# Fitting a nanobody to recombination endonuclease VII

The surface of recombination endonuclease VII covered by this nanobody centred on a helix, where exposed leucines and alanines lay among polar and charged side chains. A short strand and neighbouring loops completed the site.

Target sequence: MSTKSREYLYGHSIRYSAEKAKLARKEADQLACQAWTLRMLGYKGPAQPSPLLGDALNAGYCYLEVRCLGCETHQTVALDIVRRPKTTPIHELERYMRCSQCSDLQGRPYKRSHLVALRQDKISTSSPPSVWWPGER

Starting nanobody: QLQLVESGGGLVQAGGSLRLSCTASGSMYAAGWFRQGPGKEREFVAVISRSGSVGYYVDSVKGRFTISRDNAKNTLYLQMNSLKSEDTAVYYCAATESPSWDNLYWGKGTRVTVSS

Modelled complex:
């Protein structure tokens, strides 16, 4: 058996193990996001603990649904463009939410919202309202 | 559209065990258990991955409860060991048909009473 054959087989084994670990981590992150969302949808529990921004992105839950407490509209925020460390807990994003409609009506930022769900797809209209984030966009 | 029916509840002494089942009328994607104790808000208990290989639990039941599923039978299970009086509640199965949250379905619940 040649040295190249042994190196190829060894490299194959390493790639297989790495791919298995990546898939296992993705499944764990998906489950954490699902558990958090079930808690938020299922009862008035605390938003903490929550998955991290990086965990949600790794899981494919790239949208955060929020409800404005002023106008009761539901909107989704794209998480893949959020300019925060990937270690940022999802629940901390609540304080950066701003409802454009309510803000315009009141002449100042309206930031009362409730986090609803981590989602894989947008649920709002074709052009969801922008939310202001410090250091975002 | 997805119908969920829980079973397996009953009266058990503290320290005992029960196994709850939830049979769905079709395939489940996100699936888990909630409970509501007397005079309390409904609370999350556990959720399981689609494959059934990984479960996630609220801290108060970790190490005592085990969630599992049999996808061929469209059935979700909750094995409850080392039961405490604090576990007394109506237990609810919850599930979706897809990764979307547009349709979260609930069973009618099964009562578990843990006596001293």
């Amino acid at each position: 058996m040649s040295t190249k054959s042994r190196e190829y087989l060894y490299g194959h084994s390493i790639r297989y193990s790495a791919e298995k670990a990546k898939l296992a981590r993705k499944e764990a992150d998906q489950l954490a996001c699902q558990a958090w969302t079930l808690r938020m949808l299922g009862y008035k529990g605390p938003a903490q603990p929550s998955p991290l921004l990086g965990d949600a992105l790794n899981a494919g839950y790239c949208y955060l649904e929020v409800r404005c407490l002023g106008c009761e509209t539901h909107q989704t925020v794209a998480l893949d463009i959020v300019r925060r460390p990937k270690t940022t807990p999802i629940h901390e994003l609540e304080r950066y939410m701003r409802c454009s409609q309510c803000s315009d009506l009141q002449g100042r930022p309206y930031k009362r919202s409730h986090l609803v769900a981590l989602r894989q797809d947008k649920i709002s209209t074709s052009s969801p309202p922008s939310v202001w984030w410090p250091g975002e966009r | 559209q997805l119908q969920l029916v829980e079973s397996g509840g009953g009266l058990v002494q503290a320290g005992g065990s029960l196994r709850l089942s939830c049979t769905a009328s079709g395939s489940m994607y996100a699936a888990g258990w909630f409970r509501q104790g007397p005079g309390k808000e409904r609370e999350f208990v556990a959720v399981i991955s689609r494959s059934g290989s990984v479960g996630y639990y609220v801290d108060s039941v970790k190490g005592r409860f085990t969630i599992s599923r049999d996808n061929a039978k469209n059935t979700l299970y909750l094995q409850m060991n080392s039961l405490k009086s604090e576990d007394t509640a109506v237990y609810y199965c919850a599930a979706t048909e897809s990764p979307s949250w547009d349709n979260l379905y609930w069973g009618k619940g099964t009562r578990v009473t843990v006596s001293s």

All structures and binding effects described here were computed, and none was measured. Each mutant was made from the current lead, the best design so far, and compared with it. Mutations always refer to the binder, and numbering runs sequentially along each chain rather than following an antibody scheme.

## V47F+V54Y+P99N

In the starting binder, V47 rested on target L31 and A35, V54 on L31, and P99 on Q120. The mutant was predicted to bind far more weakly than the current lead. It could not be placed reliably on the target. Two aromatic rings may have crowded the helix, though their effects could not be separated from that of P99N.

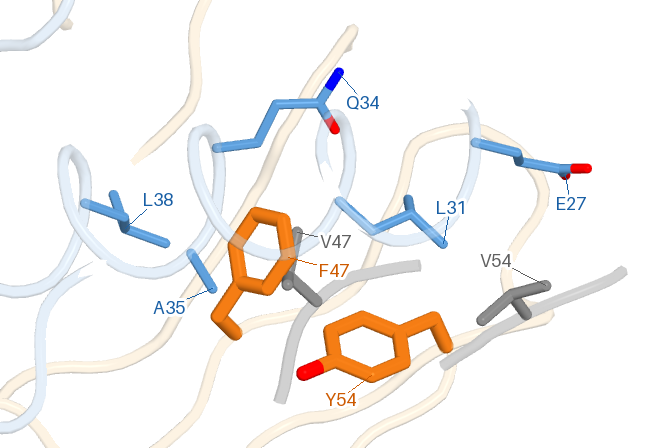
V47F and V54Y near target L31, A35 and L38, with old side chains in gray, new ones in orange and target residues in blue. These views use one predicted model apiece and draw its polar contacts as dashes; only those that persist from model to model count as bonds in the text.

## A30T+S51G+S100N

A30 grazed target Q34, S51 hydrogen-bonded to target E27, and S100 had no regular partner. With these mutations, the binder was predicted to hold the target more tightly, and it became the current lead. T30 lay against target Q34 and L38, and N100 hydrogen-bonded to target S127. Together, these additions apparently outweighed the bond that G51 gave up.

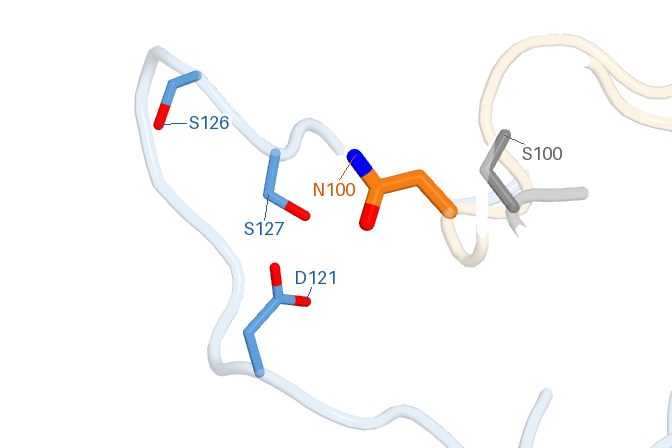
S100N beside target D121, S126 and S127.

## Y29F+Y56W+D102G

Y29 brushed target Q34, Y56 covered target L31, A32 and A35, and D102 leaned on target P128. Carrying these mutations, the binder was impaired in modelled binding, so the lead stayed. W56 kept only A35, G102 left P128, and binder S49 lost its hydrogen bond to target E27. New contacts formed elsewhere, but perhaps could not offset the poorer coverage of the helix.

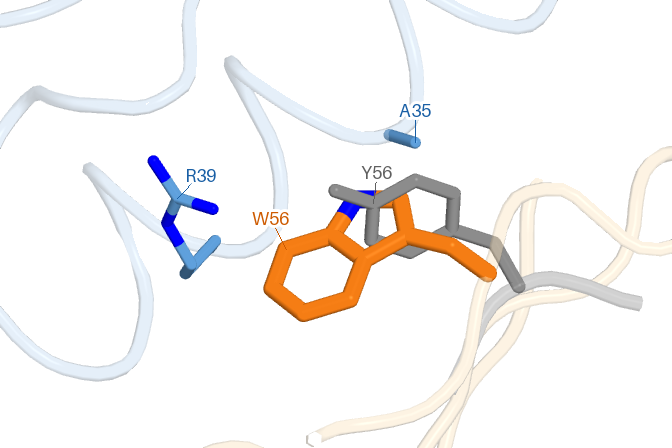
Y56W near target A35 and R39, with the old binder laid onto the new pose.

## S49F

The small S49 hydrogen-bonded to target E27 and sat against both E27 and L31. Phenylalanine here was expected to give a far poorer binder than the current lead. No dependable binding arrangement emerged. The mutation removed a hydroxyl group and probably forced a ring into a space too small for it.

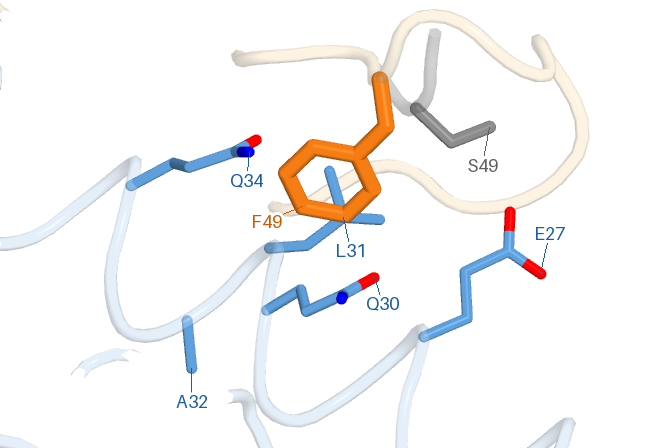
S49F near target E27, Q30 and L31, with the mutant laid onto the earlier design's pose.

## T30V

T30 contacted target Q34 and L38. The T30V mutant was a keeper, predicted to bind better, and became the current lead. V30 touched the same residues, while binder Y92 gained contact with target W133. Valine resembles threonine in shape but has a methyl in place of the hydroxyl, which probably suited the nonpolar L38.

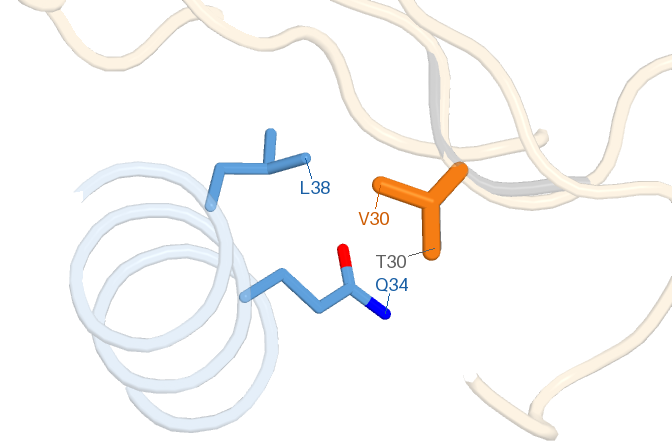
T30V beside target Q34 and L38.

## V47I+I48L+S49F

V47 met target L31, A35 and L38, I48 skimmed L31, and S49 still hydrogen-bonded to target E27. The combination was a large loss for predicted binding. Its position on the target was uncertain. S49F had done similar damage alone, so the result said little about the other two mutations.

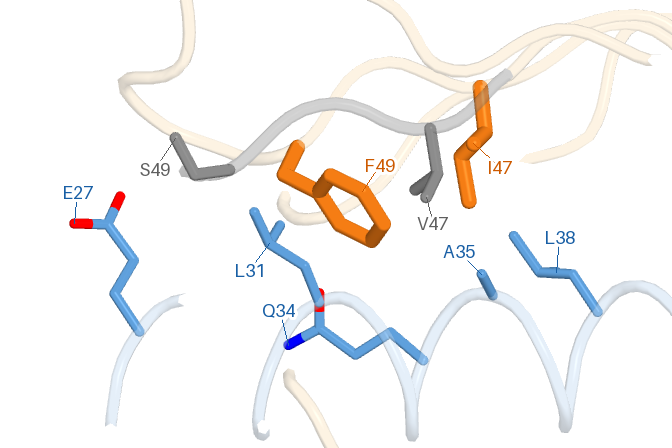
V47I and S49F near target E27, L31, A35 and L38.

## W101H

W101 nestled among target Q34, T37, L38, L41, A117 and S130, and hydrogen-bonded to the backbones of L118 and V131. Against the current lead, the histidine mutant was computed to bind far more weakly. H101 kept Q34 and T37 and reached target Y61 and R119, but lost the rest. Its smaller, more polar ring seemed unable to bridge helix, strand and loop as tryptophan had.

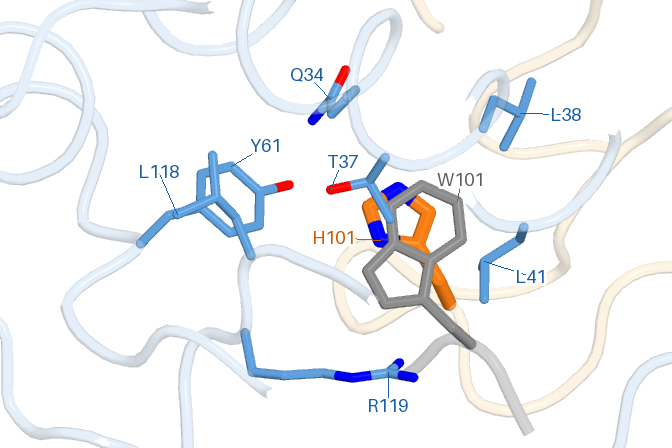
W101H among target Q34, T37, L38, L41, Y61, L118 and R119.

## V30L+V54L+N103D

V30 touched target Q34 and L38, V54 touched target E27 and L31, and N103 made no lasting contact. Once mutated, the binder was predicted to hold the target more loosely. L54 added target A28, but L30 lost L38, and the hydrogen bonds from binder S49 and N100 disappeared. Leucine may have fitted position 30 poorly, although no single mutation could be blamed.

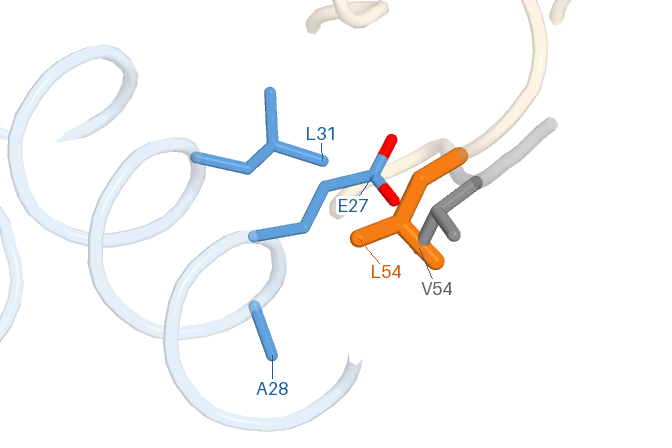
V54L beside target E27, A28 and L31.

## V30A+V54L+E97D

V30 and V54 began with the same helix contacts, while E97 had no consistent target partner. With these mutations, modelled binding was severely impaired relative to the current lead. L54 again reached target A28, but A30 no longer held the helix, and binder W101 lost target S130. Alanine was plausibly too short to reach target L38.

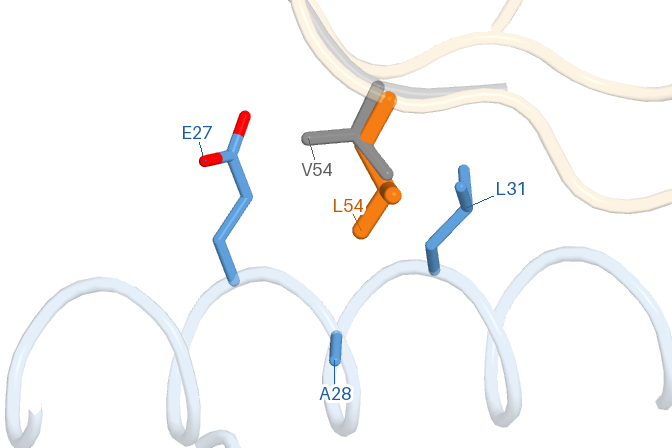
V54L with target E27, A28 and L31.

## V30A+V54L+G55A

The same two valines were changed alongside G55, which only grazed target L31. The prediction was a far poorer binder than the current lead. A30 touched target Q34 but missed L38, and L54 met target E27 and A28 but left L31. A55 still only brushed L31, though its methyl may have disturbed a backbone shape that suited glycine.

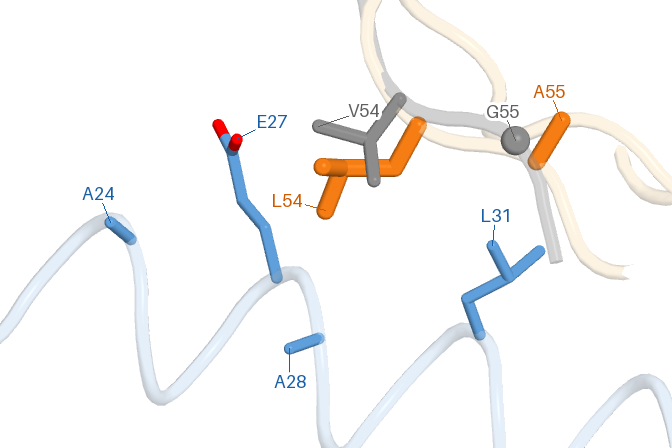
V54L and G55A near target A24, E27, A28 and L31.

## V54L+Y56V+D102S

V54 lay against target E27 and L31, Y56 against target L31, A32 and A35, and D102 against target P128. This mutant was kept as the current lead, with better predicted binding. L54 covered A28 and L31, V56 retained L31 and A35, and S102 stayed on P128.

Aliphatic side chains may have matched this nonpolar stretch of helix better, but the credit belonged to the trio. V54L had appeared in three losing mutants, which showed how companions can obscure whether a mutation is tolerated.

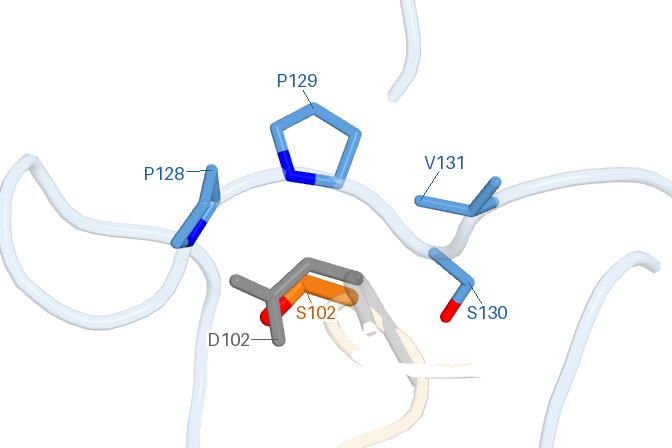
D102S beside target P128, P129, S130 and V131.

## Y29F+V47I+S102K

Y29 lightly touched target Q34, V47 sat on target L31, A35 and L38, and S102 met target P128. These mutations were a large loss for computed binding. F29 and K102 kept the old contacts, but I47 traded L38 for Q34, and binder W101 lost its hold on target S130 and V131. Extra bulk at 47, or the long, charged lysine next to W101, may have shifted the interface.

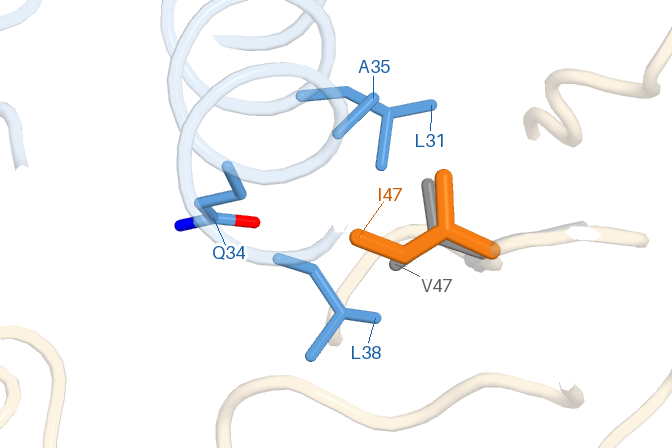
V47I among target L31, Q34, A35 and L38.

## G55I

G55 made only glancing contact with target L31. The isoleucine mutant was predicted to bind far more weakly than the current lead. I55 gained nothing locally, while binder R42 and W101 lost hydrogen bonds to the backbones of target G42 and V131, respectively. Glycine permits backbone angles that other residues resist, which could explain both this result and the earlier one involving G55A.

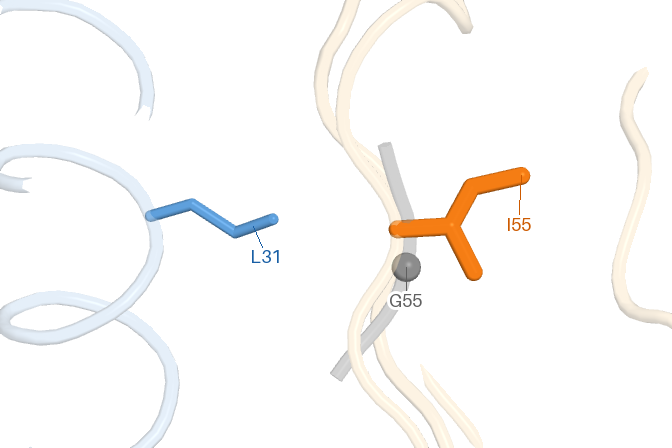
G55I beside target L31.

## N100D

N100 hydrogen-bonded to target S127. With aspartate in its place, the binder was expected to bind about as before, and the lead was unchanged. D100 lost the bond and only skimmed target R119, S126, S127 and P128. Either that bond mattered little, or attraction to the positive R119 made up for it.

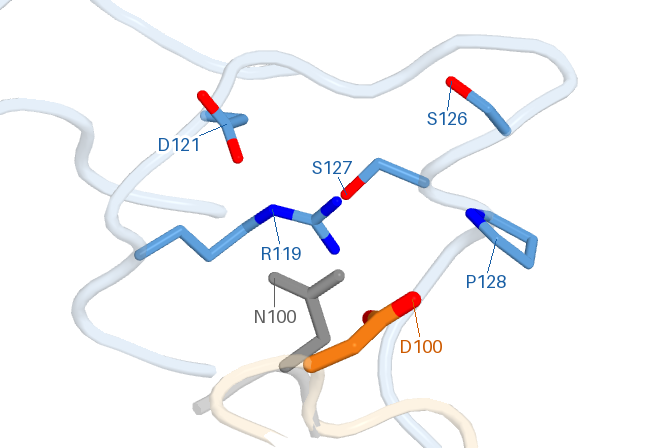
N100D near target R119, D121, S126, S127 and P128.

## N103D

N103 had no persistent contact with the target. Carrying N103D, the binder was impaired in predicted binding, and the lead stayed. D103 also lacked a partner, yet binder R42 lost target G42 and E136, and binder L104 lost target L41. Contacts at 103 itself did not explain this, so the added charge may have acted indirectly.

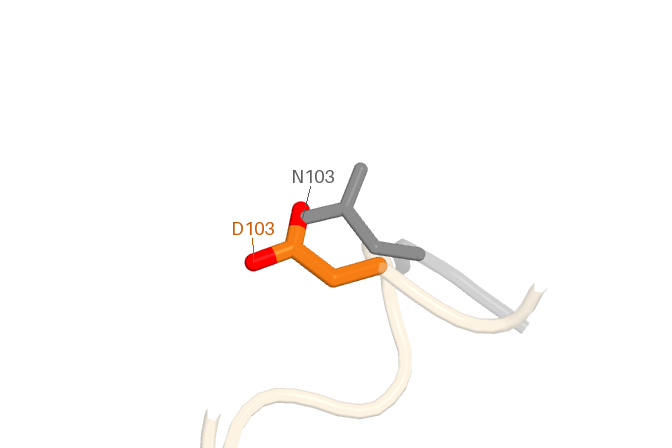
N103D, with no target residue close enough to be drawn.

## The final design

The best design was the V54L+Y56V+D102S mutant, which differed from the start by A30V+S51G+V54L+Y56V+S100N+D102S. It was predicted to bind far better than the start, and its interface was modelled with confidence.

Final sequence: QLQLVESGGGLVQAGGSLRLSCTASGSMYVAGWFRQGPGKEREFVAVISRGGSLGVYVDSVKGRFTISRDNAKNTLYLQMNSLKSEDTAVYYCAATESPNWSNLYWGKGTRVTVSS

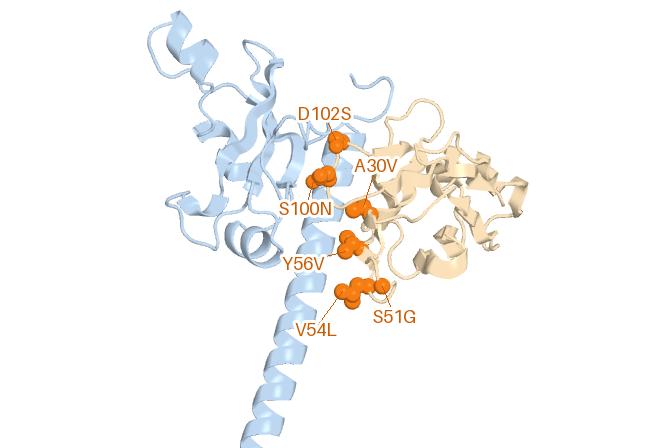
The whole final complex, with the target in pale blue, the binder in pale orange and side chains that differ from the start as orange spheres.

## What this target wants from a binder

The predictions favored a closely fitted nonpolar surface over target L31, A35 and L38. The binder supplied it with valines at 30, 47 and 56 and leucine at 54, supported by F34, F44 and L104. Binder Y92 and W106 met target W133, and binder R42 formed a salt bridge with target E136, though these three positions were never varied.

Single mutations gave the clearest predicted preferences: tryptophan at 101 to span helix, strand and loop, valine over threonine at 30, a small serine at 49 and glycine at 55. Position 100 accepted either asparagine or aspartate.

The predictions disfavored bulk at 49 or 55, histidine at 101 and aspartate at 103. Larger residues at 47, and alanine or leucine in place of V30, also fared poorly, but were tried only alongside other mutations.